The starting design is a 64-residue minibinder that lays its first strand alongside a strand of its target, a NUDIX hydrolase from Deinococcus.

Target: MPLSRVIPLKRAAHVYLVQDGHLLLVTERMDDGSIFWGLPGGKARDGESLADAAVRQVKEETGLEMFDLEFISLLEGEMLSMTKHAHYANFARFTGKFRGELQPNDPEVLSAEWIPFDQVMQLVRFGPPPEFEERNPLIWVPTQDFLAGNPKAYYPI

Starting design: MEYLVIVFVSKDMTLEEIKEEAKSLYKKVAKEVGLDPSYEGSNILYVKVIDPDGNVRDLNIIKI

Computed backbone of the complex, before any changes:
């Protein structure tokens, strides 16, 4: 009989918002003073759908209102933080339509910026402290594939 | 707090049978590790189903 597992679950949603060959990124200042570049999005609230989490987080972090969301990719798998806490990650990537003007409202977000496609990977690859699972190099492969026009629906991480 | 229960199932199990298996497994493990065995209080459970060949039946997890 197979052994069943119970593991803490982390659900998150991030988005690829595109305008004129530019991808929307957000910045956050890390504890060591460095700047982290990431996709708009973040952790879903307990019980919240991943699509609703995307809409909510994008509004909070960028001021934009998303609608007509399209699912792009699911990233999932067991991850260890640098502090060795095991979690099962279930991270969705969406795109969609949006309206409004950039007005970051989240105190943890320094800026929201439109970045040309050919500059994105140099910004996101050199993220700061490794204890953030979002900096696992495997989670940036889906972004590279998206920018190249070839995202996969499923990425094991 | 959200938890995932990973369940290996036969192909003939219904969704309701799978959810009941997941609830039973959560209660057993919770007692062993000091979590609240009543998941309906402050915890939300999701199930990920893996068939007998080790293949993932769904890309998504199912809330119970």
């Amino acid at each position: 009989m197979p052994l069943s597992r119970v593991i803490p679950l982390k659900r998150a949603a991030h988005v690829y918002l595109v305008q004129d060959g530019h991808l929307l990124l957000v910045t956050e200042r890390m504890d060591d003073g460095s700047i982290f570049w990431g996709l708009p999005g973040g952790k879903a609230r307990d019980g919240e759908s991943l699509a609703d989490a995307a809409v909510r987080q994008v509004k909070e972090e960028t001021g934009l209102e998303m609608f007509d969301l399209e699912f792009i990719s699911l990233l999932e798998g067991e991850m260890l933080s640098m502090t060795k806490h095991a979690h099962y990650a279930n991270f969705a990537r969406f795109t969609g339509k949006f309206r409004g003007e950039l007005q970051p409202n989240d105190p943890e977000v320094l800026s929201a910026e439109w970045i040309p496609f050919d500059q994105v990977m140099q910004l996101v690859r050199f993220g700061p402290p490794p204890e953030f699972e979002e900096r696992n190099p495997l989670i940036w492969v889906p972004t590279q594939d998206f920018l190249a026009g070839n995202p996969k629906a499923y990425y094991p991480i | 707090m959200e938890y995932l229960v990973i369940v290996f199932v036969s192909k003939d199990m219904t969704l309701e049978e799978i959810k009941e298996e997941a609830k039973s497994l959560y209660k057993k493990v919770a007692k062993e590790v000091g979590l609240d065995p009543s998941y309906e209080g402050s915890n939300i459970l999701y199930v990920k189903v893996i068939d007998p060949d080790g293949n993932v039946r769904d890309l998504n997890i199912i809330k119970i």

Binder Glu2, Leu4 and Ile6 form backbone hydrogen bonds with target Leu9, Ile7 and Arg5. The binder's first helix covers target Ser4 and Val6, while its second strand reaches Arg11 and Glu76. Every structure and outcome here is computed, and none is measured. Mutations are always in the binder, and the residues they touch are the target's. Each design is compared with the baseline, the best so far.

Is Phe8Tyr+Ile61Arg affinity-enhancing, affinity-reducing or neutral? Phe8 rests on Pro2 and Leu3, and Ile61 on Leu9 and Asn90.

Prediction: Affinity-reducing. No reliable binding pose emerges. Putting a charge beside hydrophobic Leu9 may cost something, but the two mutations cannot be separated here.

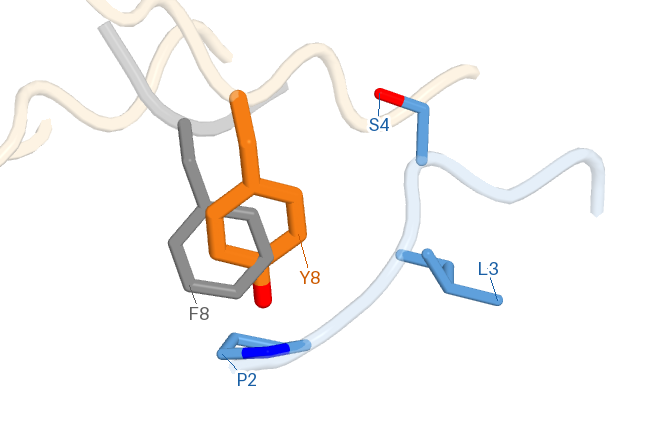
Phe8Tyr near target Pro2, Leu3 and Ser4, with the old side chain gray, the new one orange and the target blue. Dashes in these pictures mark polar contacts in a single prediction; the description keeps to bonds found in a majority of the models.

Does Tyr26Phe+Ile61Arg reduce affinity? Tyr26 lies against Val6, and Ile61 against Leu9 and Asn90.

Prediction: Yes, affinity seems to decrease. Phe26 only grazes Val6, and Arg61 hydrogen-bonds to the Gly47 backbone instead of covering Leu9. Binder Leu4 also leaves Leu9, so thinner hydrophobic packing may be responsible.

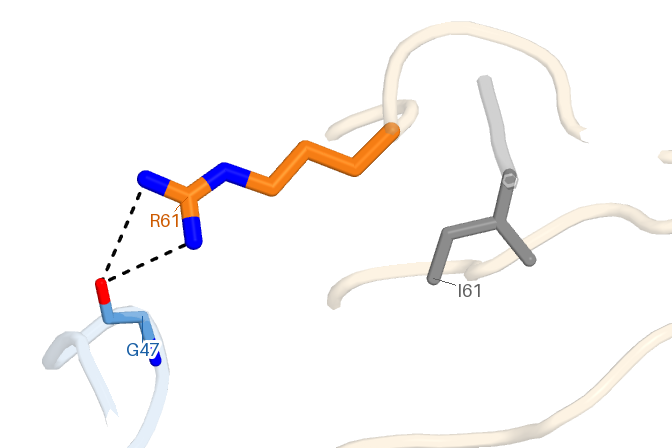
Ile61Arg near target Gly47, with the old binder overlaid on the new pose.

Would Glu2Asp+Tyr26Trp improve on the baseline? Glu2 forms a salt bridge with Arg11 and a hydrogen bond to the Gly47 backbone; Tyr26 touches Val6.

Prediction: No, a large step backward, with no dependable pose. Aspartate keeps the charge but may be too short for both partners, and tryptophan adds bulk.

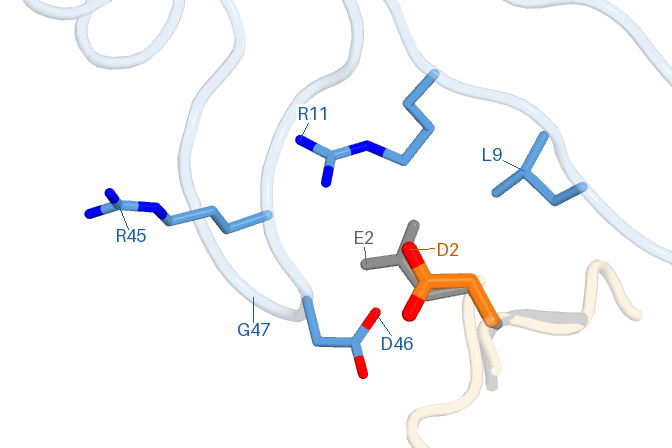
Glu2Asp among target Leu9, Arg11, Asp46 and Gly47.

Is Met1Lys+Asn60Phe harmful or helpful? Met1 hydrogen-bonds to Asp46 through its backbone, and Asn60 brushes Leu74.

Prediction: Harmful, apparently. Lys1 keeps that bond without adding a salt bridge, and Phe60 finds no steady partner. Packing on target Arg5, Val6 and Leu9 thins elsewhere, which may explain the decline.

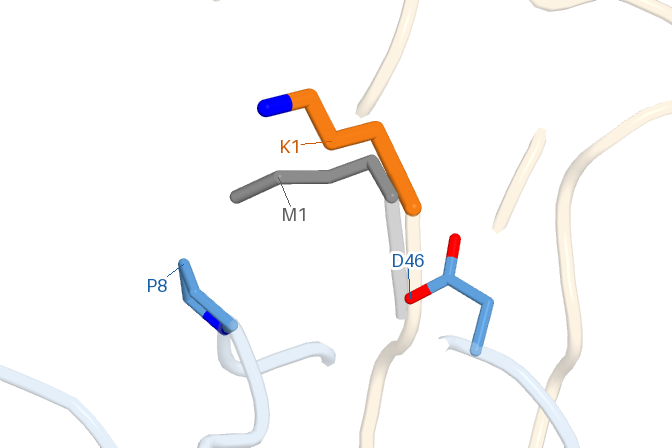
Met1Lys beside target Pro8 and Asp46.

How would you classify Leu25Thr+Tyr46Arg? Leu25 covers Ser4, while Tyr46 lies on Leu9 and Arg11 and hydrogen-bonds to the latter.

Prediction: Strongly affinity-reducing. The pose becomes uncertain. Arginine would face the like charge of target Arg11, and threonine offers less packing surface.

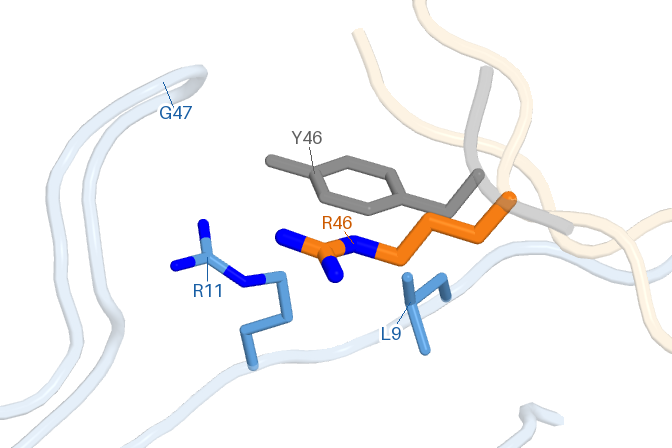
Tyr46Arg near target Leu9, Arg11 and Gly47.

Does Leu4Phe+Tyr46Phe weaken binding? Leu4 nestles among Ile7, Leu9 and Tyr88, and Tyr46 hydrogen-bonds to Arg11.

Prediction: Yes, affinity seems to fall sharply, and no convincing pose remains. A ring may crowd position 4, while Phe46 lacks a hydroxyl to offer target Arg11.

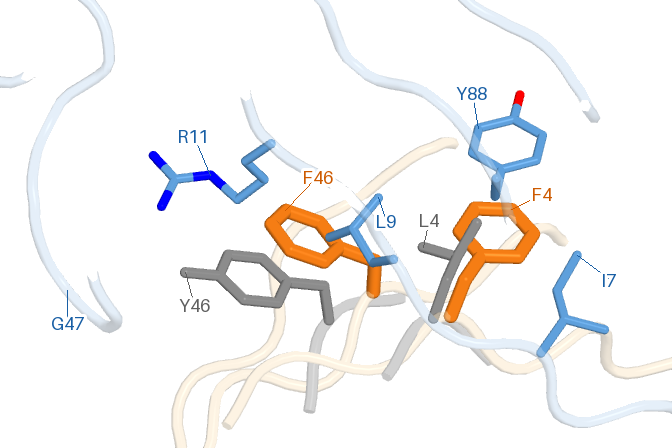
Leu4Phe+Tyr46Phe near target Ile7, Leu9, Arg11 and Tyr88.

Is Leu4Tyr+Ile6Leu an improvement? Both original residues pair with the target strand, Leu4 at Ile7 and Ile6 at Arg5.

Prediction: No, a major setback, without a trustworthy pose. Position 4 may again be overfilled, and leucine generally favors strands less than isoleucine does.

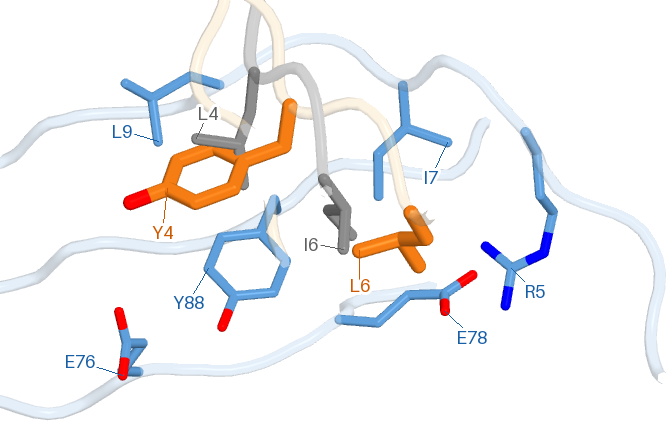
Leu4Tyr+Ile6Leu near target Arg5, Ile7, Leu9 and Tyr88.

Does Glu2Asp+Leu25Met help or harm? Glu2 links Arg11 and Gly47, and Leu25 rests on Ser4.

Prediction: Very harmful, apparently. The binder has no settled placement. Methionine is a mild substitute for leucine, so suspicion falls on the shortened acid.

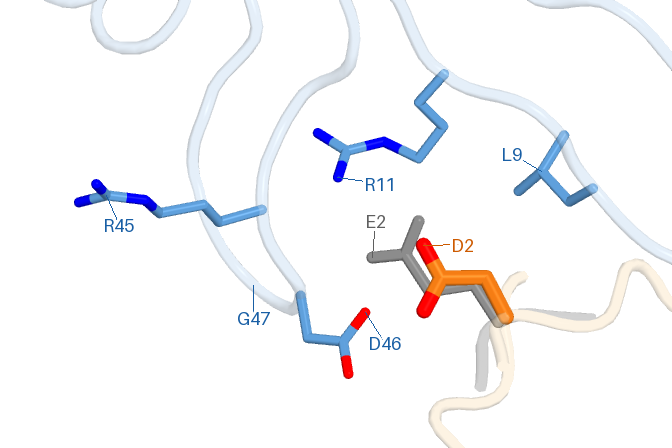
Glu2Asp beside target Arg11, Asp46 and Gly47.

Does Met1Val+Leu59Val enhance affinity, reduce it or leave it unchanged? Met1 makes a backbone bond to Asp46, and Leu59 touches Tyr154.

Prediction: Strongly affinity-reducing, with no reliable pose. Valine may fall short of target Tyr154, though such peripheral contacts hardly explain so large a loss.

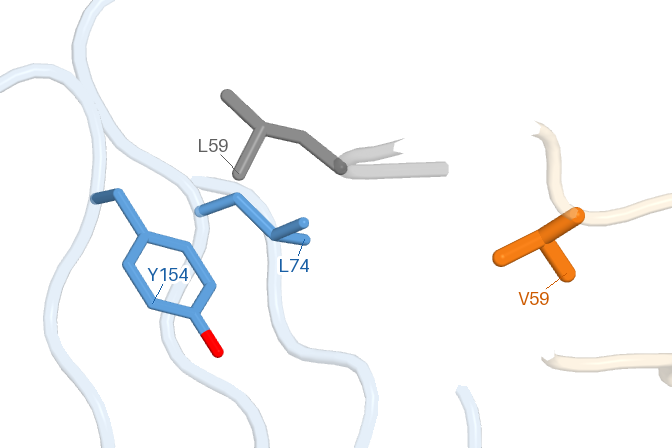
Leu59Val near target Leu74 and Tyr154, overlaid on the baseline pose.

Does Glu2Asp+Lys63His lower affinity? Glu2 pairs with Arg11, whereas Lys63 only skims Gly47.

Prediction: Yes, affinity seems to drop steeply, and the pose is again in doubt. Asp2 has now fared badly with three different companions, suggesting that reach matters here.

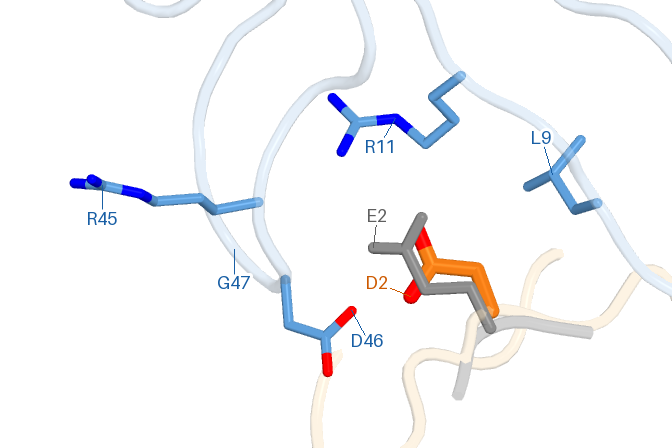
Glu2Asp near target Leu9, Arg11 and Gly47.

Would Glu2Gln+Leu59Val outperform the baseline? The original residues provide the Arg11 salt bridge and the Tyr154 contact, respectively.

Prediction: No, a large step backward, lacking a credible pose. Glutamine keeps the length but loses the charge. Val59 also appeared in an earlier setback, so the cause is ambiguous.

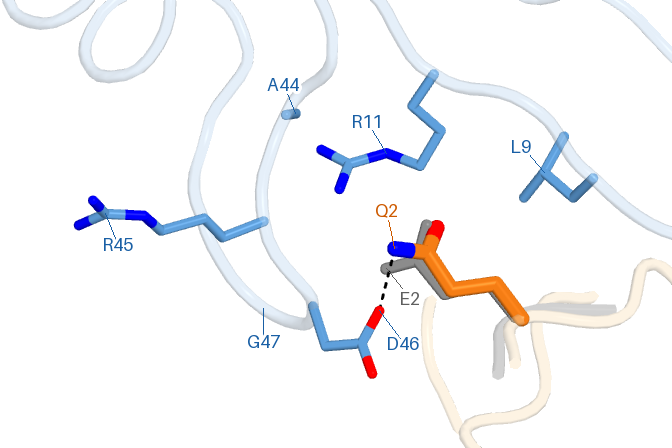
Glu2Gln among target Arg11, Arg45, Asp46 and Gly47.

Is Phe8Tyr+Val9Ile harmful or helpful? Phe8 lies on Pro2 and Leu3, and Val9 has no lasting target contact.

Prediction: Helpful, apparently, and both mutations enter the baseline. Tyr8 extends its packing to Ser4, a polar neighbor that may suit it. Ile9 still has no steady partner, so any contribution is probably indirect.

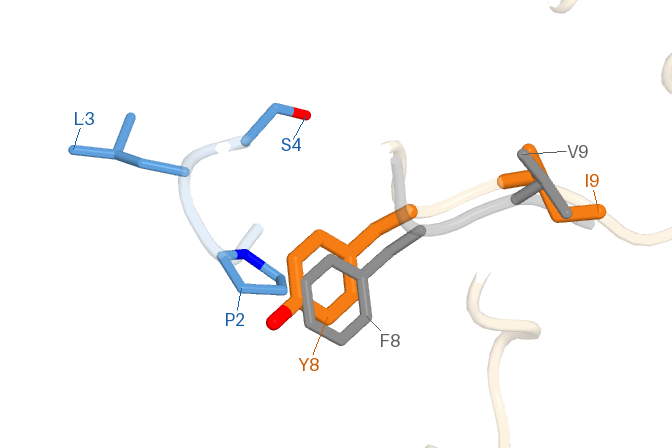
Phe8Tyr+Val9Ile near target Pro2, Leu3 and Ser4.

How would you classify Tyr8Phe+Val29Ile? Tyr8 spans Pro2, Leu3 and Ser4, and Val29 touches Val6.

Prediction: Affinity-reducing. Phe8 keeps those partners and Ile29 adds Arg5, but binder Ile6 stops packing on Arg5. That shift or the missing hydroxyl could matter; the contacts do not settle it.

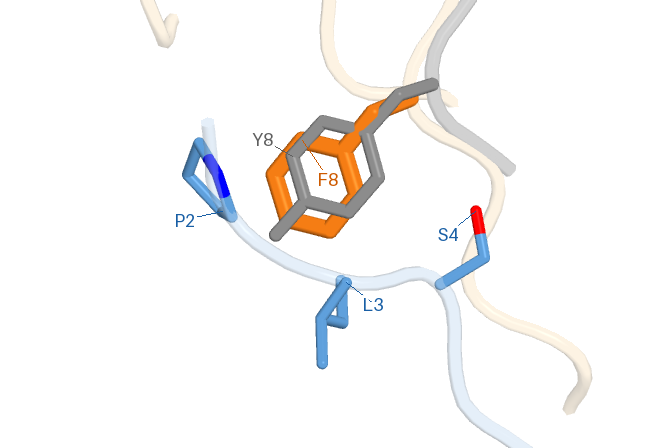
Tyr8Phe beside target Pro2, Leu3 and Ser4.

Does Glu2Trp+Val7Ser reduce affinity? Glu2 binds Arg11 and Gly47, while Val7 makes only glancing contact with Ser4.

Prediction: Yes, affinity seems to decrease greatly, leaving no dependable pose. Tryptophan cannot form the salt bridge, and serine may destabilize the binder's strand.

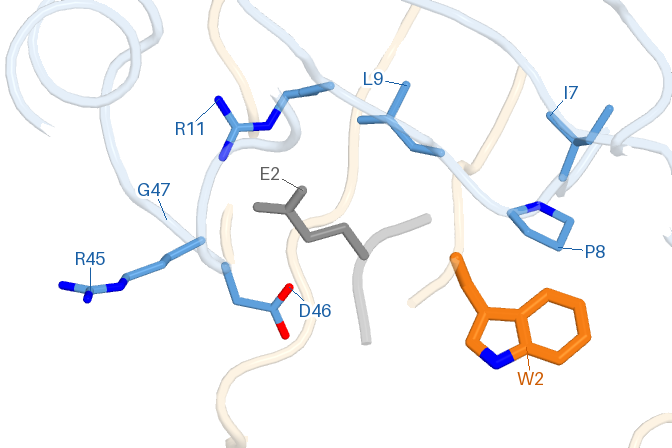
Glu2Trp near target Leu9, Arg11 and Asp46, overlaid on the baseline pose.

Would Tyr26Phe+Val29Tyr improve on the baseline? Both original helix residues press on Val6.

Prediction: Yes, an improvement, and both carry forward. Tyr29 packs on Val6 while Phe26 only grazes it, and the backbone bond to Ser4 passes from binder Ile6 to Tyr8. The larger residue at 29 may cover this hydrophobic patch better, though neither mutation is tested alone.

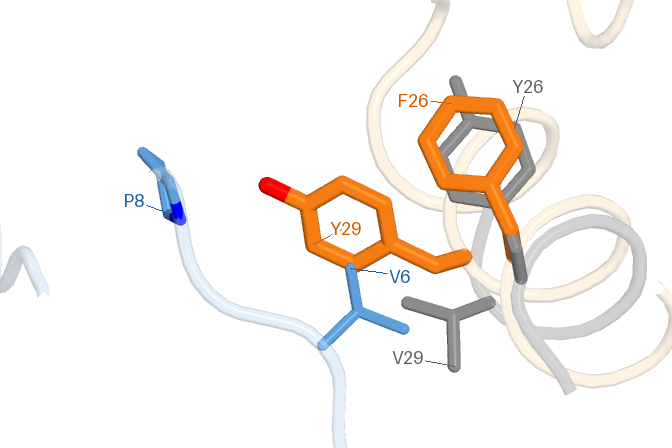
Tyr26Phe+Val29Tyr beside target Val6 and Pro8.

Is Met1Gly+Val5Ala helpful or harmful? Met1 bonds through its backbone to Asp46, and Val5 sits on Val6.

Prediction: Neither, apparently, so the baseline stays. Gly1 keeps the bond, which needs no side chain. Ala5 only brushes Arg5 and Val6, but binder Phe26 closes onto Val6, perhaps offsetting lost packing on target Leu9, Tyr88 and Tyr154.

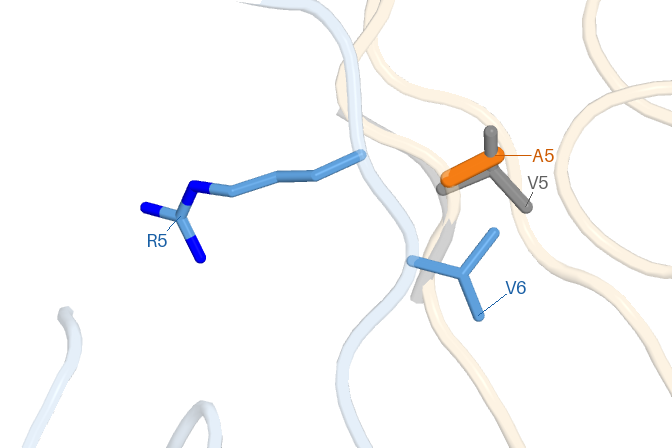
Val5Ala beside target Arg5 and Val6.

Is Met1Gly+Ile61Arg affinity-enhancing, affinity-reducing or neutral? Met1 bonds to Asp46, and Ile61 touches Leu9 and Asn90.

Prediction: Neutral, and the baseline is unchanged. Gly1 retains its bond, Arg61 bonds to the Gly47 backbone, and binder Tyr29 gains Pro8. These gains may balance lost packing on target Ile7, Leu9 and Tyr88, so Arg61's effect seems to depend on context.

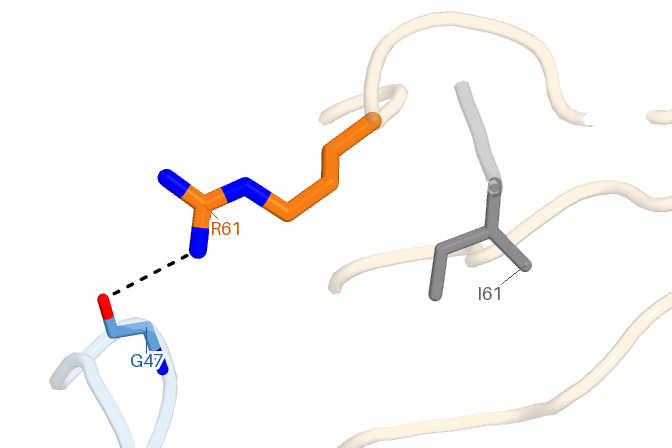
Ile61Arg near target Gly47, with the old binder overlaid on the new pose.

Does Val5Ala+Ile44Asn weaken binding? Val5 rests on Val6, and Ile44 on Asp46.

Prediction: No, affinity seems to increase, and both join the baseline. The new side chains touch the target only lightly, but binder Phe26 packs on Val6 and Tyr29 on Pro8, while some contacts with Leu9 and Tyr154 fade. Alanine may make room for the helix. Since Ala5 with Gly1 was neutral, placing polar asparagine beside charged Asp46 may also contribute.

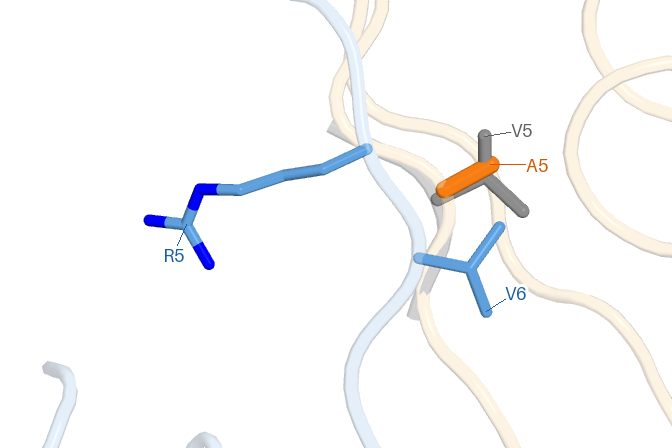
Val5Ala near target Arg5 and Val6.

Would Tyr3Ile+Tyr46Leu be an improvement? Tyr3 covers Val6 and Pro8, and Tyr46 covers Leu9 and Arg11.

Prediction: No, a large step backward. Ile3 keeps only Val6, Leu46 keeps only Leu9, and binder Phe26 slips off Val6. Losing the rings' broad coverage and the hydrogen bond to Arg11 probably accounts for it.

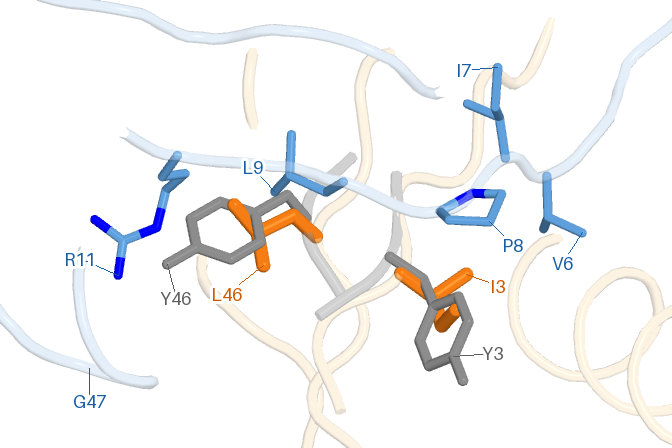
Tyr3Ile+Tyr46Leu near target Val6, Pro8, Leu9 and Arg11.

The best design overall carries Val5Ala+Phe8Tyr+Val9Ile+Tyr26Phe+Val29Tyr+Ile44Asn. It is predicted to bind far better than the start, with a confidently modelled interface.

Final design: MEYLAIVYISKDMTLEEIKEEAKSLFKKYAKEVGLDPSYEGSNNLYVKVIDPDGNVRDLNIIKI

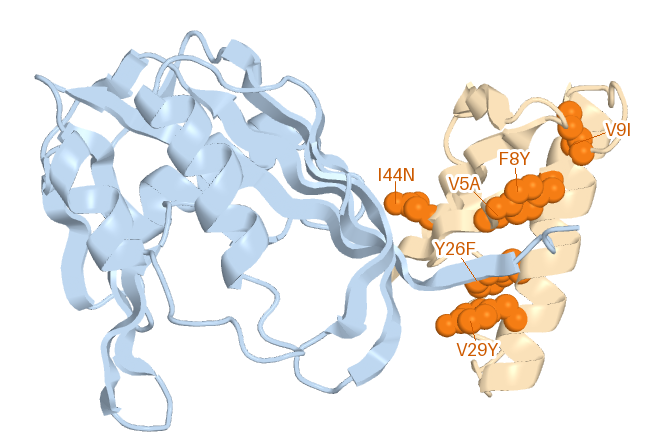
The final complex, with the target pale blue, the binder pale orange and side chains that differ from the start as orange spheres.

The predictions favor a binder that pairs its backbone with target Arg5, Ile7 and Leu9 through positions 6, 4 and 2. Around target Arg11, they favor glutamate at binder position 2, for its charge and reach, and tyrosine at 46, for its ring and hydroxyl. Binder Leu4 fits among target Ile7, Leu9 and Tyr88, while binder Lys48, never varied, forms a salt bridge with Glu76.

Over target Val6 and Pro8, the favored arrangement is aromatic side chains at binder positions 3, 26 and 29, with room for a small residue at 5. Tyrosine at 8 suits target Pro2 to Ser4, and a polar residue at 44 appears to suit Asp46.

Because mutations came in pairs, individual effects remain inferences. Still, the predictions argue against shortening or neutralizing binder Glu2, replacing Tyr46, putting a ring at position 4, or shrinking Tyr3, and they give some reason to avoid valine at 59.